# Side-chain substitutions in a minibinder for a UPF0102 protein

The target was the UPF0102 protein CO145_01405, from the bacterial candidate phyla. Its binding site combined a helical surface, bearing both hydrophobic and basic side chains, with an exposed strand edge and neighboring loops. The binder, 75 residues long, met this site with an N-terminal strand, a loop and two helices.

Target sequence: MDTKKVGNFGERIAEKYLKDKGYQILDKNYSFRIPGNPQKGEIDIVAKKSDIISFIEVKTLLEGGSPSLISPEEKVNFGKQRKLVRTAESWLMTKRIPLNSKWQIDVISVRMTQGKAKISHFENAIPY

Starting binder sequence: PDEPEIPFFQFGPELVAMFLSAVRSARAGAERALANAGELDPDEVEEKVALYRALRLIYLLWRRGLAEELRRRRQ

Computed backbone of the complex, before any changes:
Amino acid sequence: MDTKKVGNFGERIAEKYLKDKGYQILDKNYSFRIPGNPQKGEIDIVAKKSDIISFIEVKTLLEGGSPSLISPEEKVNFGKQRKLVRTAESWLMTKRIPLNSKWQIDVISVRMTQGKAKISHFENAIPY
Amino acid sequence: PDEPEIPFFQFGPELVAMFLSAVRSARAGAERALANAGELDPDEVEEKVALYRALRLIYLLWRRGLAEELRRRRQ
Repeated sequence: MDTKKVGNFGERIAEKYLKDKGYQILDKNYSFRIPGNPQKGEIDIVAKKSDIISFIEVKTLLEGGSPSLISPEEKVNFGKQRKLVRTAESWLMTKRIPLNSKWQIDVISVRMTQGKAKISHFENAIPY
Repeated sequence: PDEPEIPFFQFGPELVAMFLSAVRSARAGAERALANAGELDPDEVEEKVALYRALRLIYLLWRRGLAEELRRRRQ
């Protein structure tokens, strides 16, 4: 699907940004089947810097786009926020990292414009 | 907040290929939606066409920026 390919492209740009900022990429496109939930929880990027693990949701936006102007992935409602938190906890457990370790959930917005990608990085944007 | 920008010259061949794949996919999606417009939600058709138009515009502007960069390097 076309929106999935746009999202994948945005994630690769976000990965480049993170590496340029000194992050170590630990995982990409991690998913977890949350008990009692028919839909999987998904994390776009897991990265680490300064002993903090960041679980990253990437939103890709297109300037000059459709009447919607907004990527279908722009909304992060309460249901999605809870899935992100539980999926992040799953990743920590699978990697045997203590759940009291320093971690956060970030949002990275990748805005595709004239000849460039503009990055907005919102650290610790989703409370848990 | 710091908002860094990554010019398309820094994308490299892999990222450019991924973007072109997204453009081609969006074109195909728009073509299918238009072919089935009588059976689809009009908003869905509009969204697919607009997605393709947005990606195509961004691609054309990247091409223009590349051409300008190449001319500058020749000068």

All structures and effects on binding were computed rather than measured. Each step altered the best design so far, called the parent, and was compared with it.

## The binder's strand and second helix

Step 1 changed Pro7 to Lys in the binder's strand, where the proline only grazed target Gly115 and Lys116. Predicted affinity decreased, and the parent was kept. The variant could not be placed reliably on the target. Proline restricts the backbone, so it may have held the end of the strand in a useful shape despite making little contact.

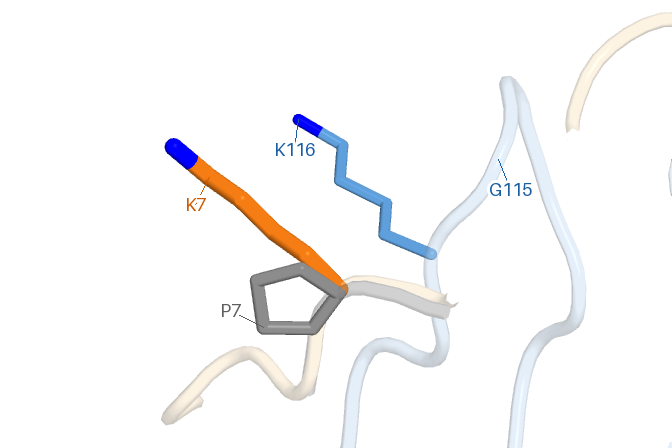
Pro7 to Lys beside target Gly115 and Lys116, with the old side chain in gray, the new one in orange and target residues in blue. Each close-up shows one of several predicted models, with close polar atoms joined by dashes; the discussion ignores those that don't recur across predictions.

Step 2 changed Lys48 to His in the second helix, at a position in slight contact with target Asp2. Computed binding stayed about level, and the substitution was not retained. The histidine had no lasting partner on the target, which suggested that the lysine's marginal contact had contributed little.

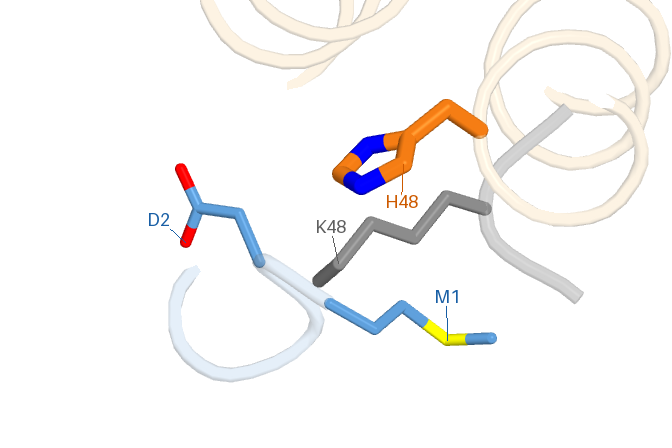
Lys48 to His, with target Met1 and Asp2.

Step 3 returned to the proline bordering target Gly115 and Lys116, changing Pro7 to Val. This variant was inferior by the score and was set aside. No dependable model of its complex emerged. Valine usually suits strands, so the result pointed to a role for the proline ring that strand preference could not replace.

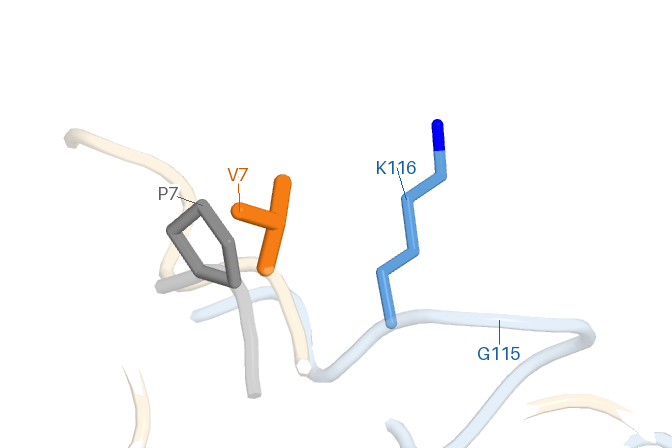
Pro7 to Val, with target Gly115 and Lys116.

In step 4, Glu5 to Tyr replaced a strand residue that lay against target Lys116 and Lys118 and formed a salt bridge with Lys116. The variant was predicted to bind worse, so glutamate stayed. The new binding geometry was uncertain, but removing a negative charge from beside these lysines was a plausible cause.

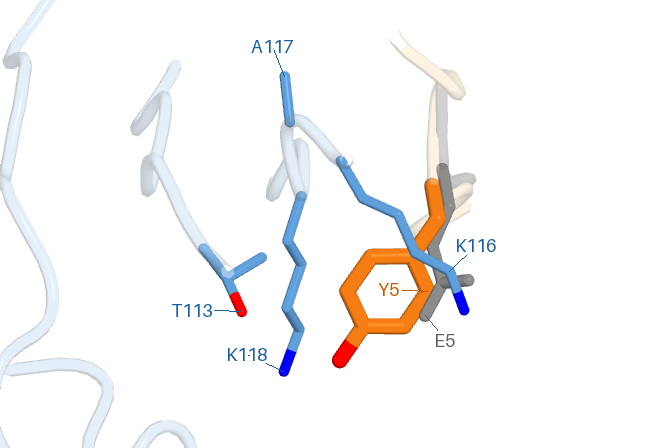
Glu5 to Tyr, with target Thr113, Lys116, Ala117 and Lys118.

Step 5 changed Leu57 to Arg, at a second-helix position with no consistent target contact. Computed binding went up, and the variant became the parent. The arginine did not engage the target either, although binder Leu61 shifted from target Gln114 to Gly115. The contacts did not explain the gain.

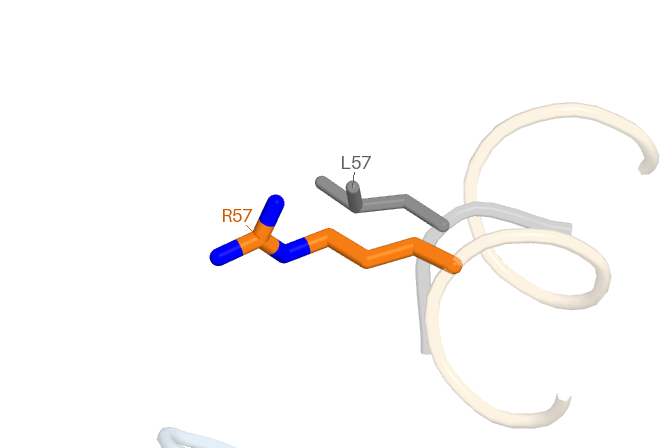
Leu57 to Arg, with no target residue near enough to be drawn.

Step 6 changed the adjacent Ile58 to Gln, replacing a side chain that rested on target Met112. Predicted affinity increased, and the substitution was carried forward. Gln58 lay against target Thr113 and hydrogen-bonded to the backbone of Gln114 and Gly115. Elsewhere, binder Glu5 and Lys48 gained salt bridges with target Lys118 and Asp2, respectively, while binder Ile6 and Phe11 lost some packing. Loops often expose unpaired backbone groups, and the glutamine amide probably satisfied some that the hydrocarbon of isoleucine could not.

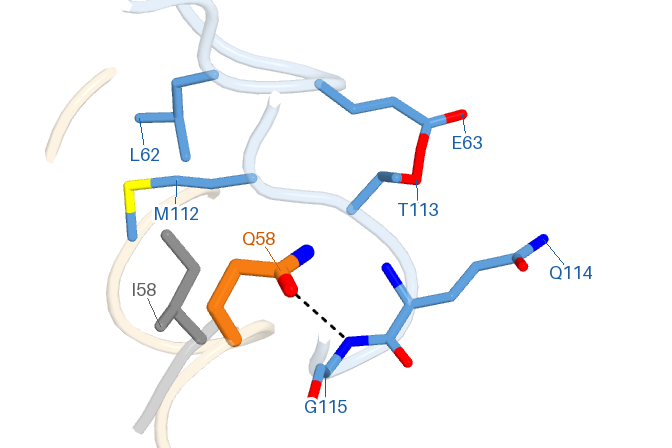
Ile58 to Gln, with target Leu62, Glu63 and Met112 through Gly115.

## The binder's N-terminal segment

Step 7 changed Pro1 to Ser at the tip of the chain, which had no stable contact with the target in this parent. Predicted binding was essentially unchanged, and proline remained. Serine also stayed free of the target, consistent with a position that contributed little.

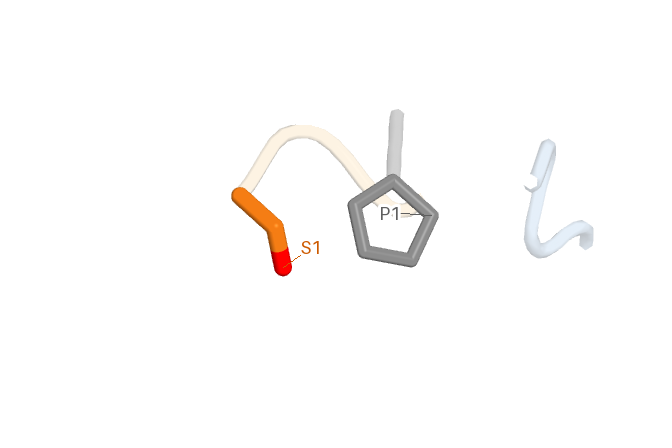
Pro1 to Ser, with the old binder superimposed on the new pose and no target residue close enough to show.

In step 8, Pro7 to Gln put a neutral, polar side chain where proline had brushed target Gly115 and Lys116. Computed binding went down, leaving the parent in place. Gln7 found no steady partner. Binder Glu3 lost its packing with target Ser120, as did binder Leu15 with target Ile13, although binder Ile6 regained target Lys16. Charged, branched and polar replacements had now all ranked below proline, which strengthened the inference that its backbone constraint mattered.

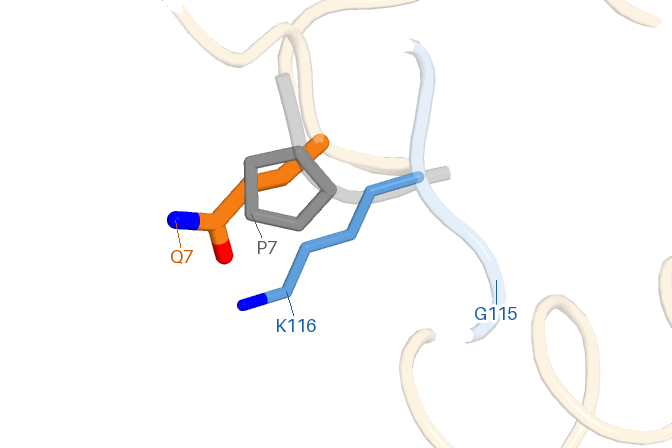
Pro7 to Gln, with target Gly115 and Lys116.

Step 9 changed Asp2 to Ser. The aspartate had formed a hydrogen bond with target Tyr17 and a salt bridge with target Lys21. The two designs were comparable by the score, so the parent was retained. Ser2 instead made a main-chain hydrogen bond with target His121, and this extension of the strand pairing may have offset the lost interactions.

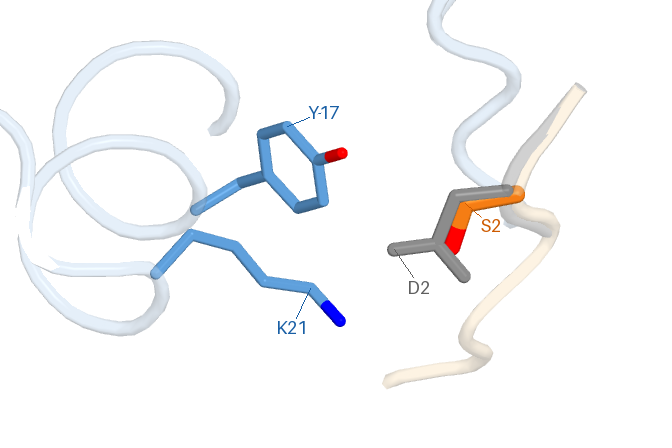
Asp2 to Ser, with target Tyr17 and Lys21.

## The helical face and the periphery

Step 10 changed Leu51 to Ile in the second helix, where leucine leaned on target Asp2. Predicted affinity hardly moved, and leucine was kept. Isoleucine only skimmed target Met1, Thr3 and Leu62, and binder Ser25 lost a hydrogen bond to target Asp2. The exact fit at this edge of the site appeared to matter little.

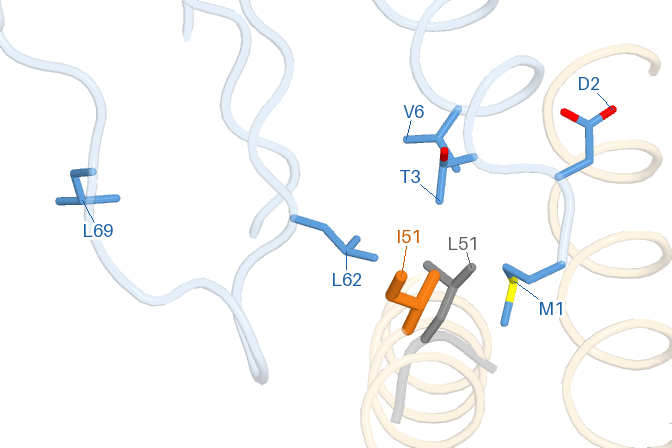
Leu51 to Ile, with target residues including Met1, Asp2, Thr3 and Leu62.

Step 11 changed Pro1 to Thr, again at the unengaged tip of the binder. The substitution was expected neither to help nor to hurt and was not adopted. Like serine, threonine formed no persistent contact, so a small hydroxyl side chain seemed to offer nothing here.

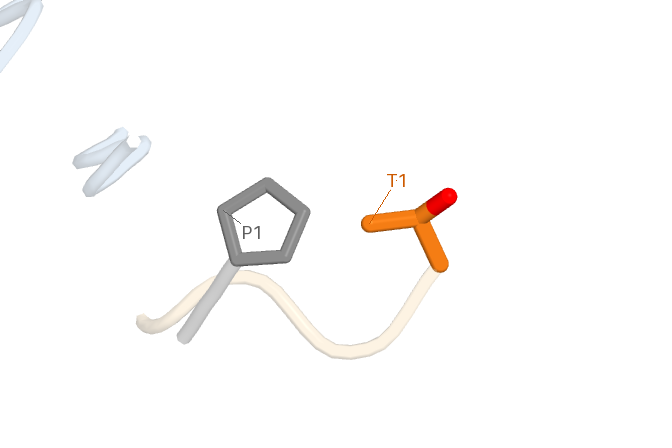
Pro1 to Thr, with the old binder overlaid on the new pose and no target residue within drawing range.

In step 12, Ala22 to Ile enlarged a first-helix residue that touched target Lys5. The variant was predicted to bind better and became the parent. Ile22 kept the Lys5 contact and also reached target Phe9. Nearby, the hydrogen bond to target Lys5 passed from binder Ser21 to Ser25. The larger side chain probably covered nonpolar surface on the aromatic ring that alanine was too short to reach.

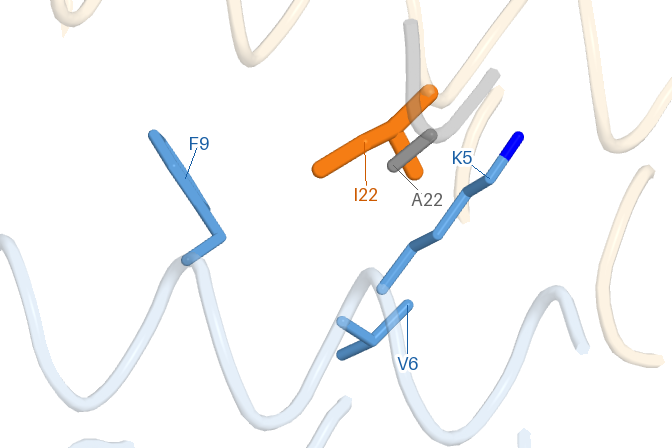
Ala22 to Ile, with target Lys5, Val6 and Phe9.

Step 13 changed Ala50 to Met in the second helix, where alanine made glancing contact with target Gly64 and Gly65. Computed binding was much the same, and alanine stayed. Methionine touched the same residues just as lightly. Added bulk presumably gained little because the glycines offered no side chains to pack against.

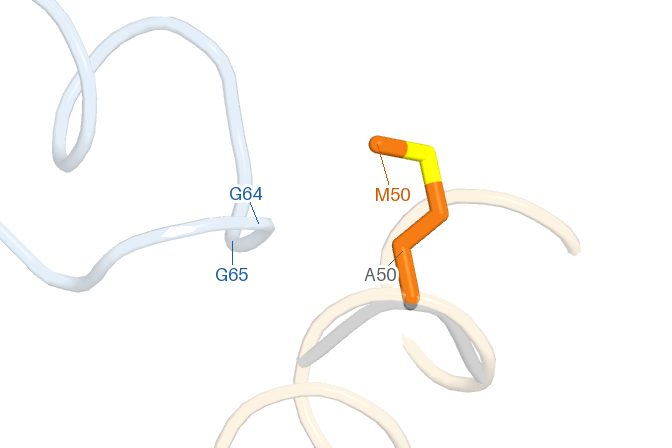
Ala50 to Met, with target Gly64 and Gly65.

## The paired strands

Step 14 changed Pro4 to Val. This proline sat against target Tyr17 and Ile119 and shared a backbone hydrogen bond with Ile119. The variant was superior by the score and replaced the parent. Val4 kept the Tyr17 contact and the hydrogen bond, though not the packing with Ile119, and binder Glu47 gained contact with target Ser66. Since the local contacts were no richer, a likely explanation was that valine, which favors extended backbones, suited the middle of a paired strand better than proline did.

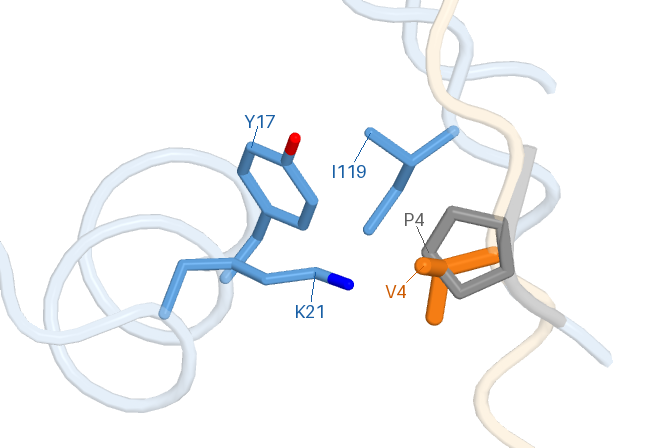
Pro4 to Val, with target Tyr17, Lys21 and Ile119.

Step 15 changed the neighboring Glu3 to Thr, replacing a side chain that lay across target Ser120. Predicted affinity decreased, and glutamate was retained. Thr3 contacted target Lys118 instead. Among several shifts farther away, binder Phe8, Phe11 and Phe19 lost contact with target Ala117, Phe9 and Met112, respectively. This altered packing, or the loss of negative charge near a lysine-bearing target strand, may have outweighed threonine's preference for strands.

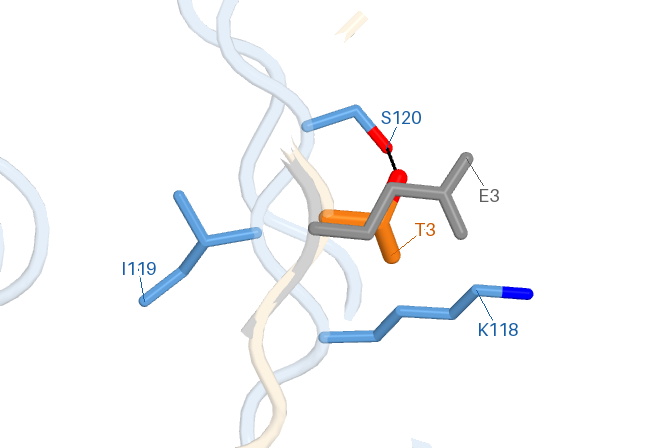
Glu3 to Thr, with target Lys118, Ile119 and Ser120.

## The surface around target Phe9

Step 16 combined Phe11 to Leu in the binder's loop with Leu61 to Gly in its second helix. Phe11 had rested on target Phe9 and Ile13, and Leu61 on target Gln114. Together the substitutions were expected to help, and both were carried forward. Leu11 kept the old partners and added target Lys16, whereas Gly61 only grazed target Gln114 and Gly115. Binder Phe8 gained contact with target Phe9, and binder Gln58 with target Leu62 and Met112, while binder Leu15, Phe19 and Glu47 lost some packing. The smaller residues may have let their neighbors settle closer, but neither substitution was tested alone, so neither could be credited separately.

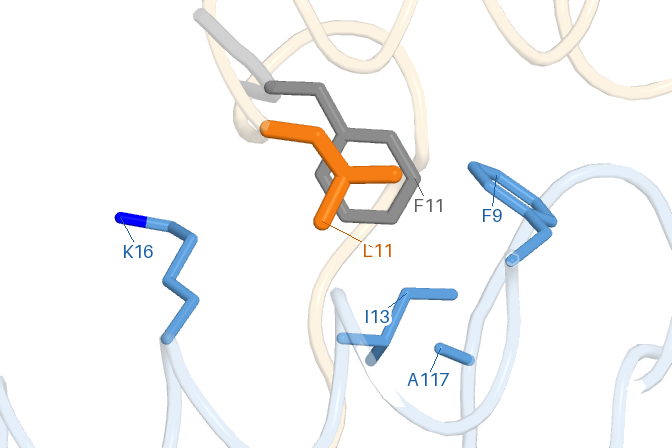
Phe11 to Leu, with target Phe9, Ile13, Lys16 and Ala117.

Step 17 changed Phe19 to Gln in the first helix, where the binder's ring met that of target Phe9. Computed binding went down sharply, and the parent was kept. Gln19 still touched Phe9, so proximity alone did not account for the difference. Most likely a polar amide was costly to bury there and made a poor replacement for aromatic packing.

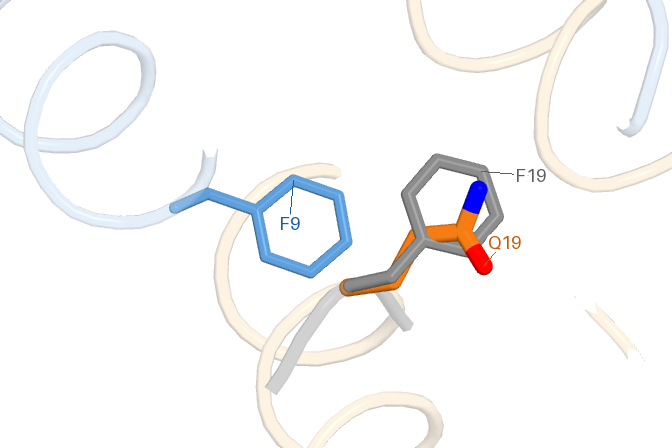
Phe19 to Gln, with target Phe9.

## The interface as a whole

The best design was the product of step 16, which was predicted to bind far better than the starting sequence. It carried Pro4 to Val, Phe11 to Leu, Ala22 to Ile, Leu57 to Arg, Ile58 to Gln and Leu61 to Gly.

Final binder sequence: PDEVEIPFFQLGPELVAMFLSIVRSARAGAERALANAGELDPDEVEEKVALYRALRRQYLGWRRGLAEELRRRRQ

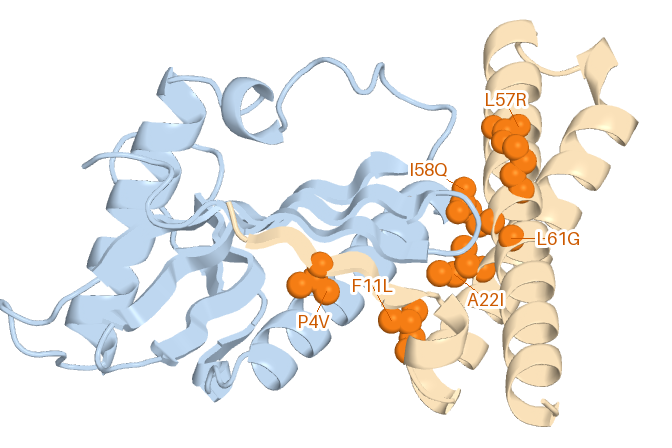
The final complex, with the target in pale blue, the binder in pale orange and side chains that differ from the start as orange spheres.

The predictions favored a binder whose backbone paired with the target's edge from Gly115 to His121. Along that binder strand, they preferred valine to proline at position 4, but proline to every replacement tried at position 7. They also favored keeping glutamate at positions 3 and 5, close to the target strand's lysines.

On the target helix, the models favored hydrophobic cover for Phe9, supplied by binder Phe8, Leu11, Met18, Phe19 and Ile22. Polar contacts bordered this patch, linking binder Glu14 to target Arg12 and binder Ser25 to target Asp2 and Lys5. In the binder's second helix, Ala54 and Leu55 covered target Leu62, while position 58 was better served by an amide that could hydrogen-bond to the target backbone from Met112 to Gly115. Arginine was preferred at binder position 57 for reasons the contacts left open.

The substitutions tried at binder positions 1, 2, 48, 50 and 51 made little computed difference. The predictions argued against replacing the binder's Pro7, giving up its Glu3 or Glu5 and, most strongly, exchanging the aromatic ring of its Phe19 for a polar amide.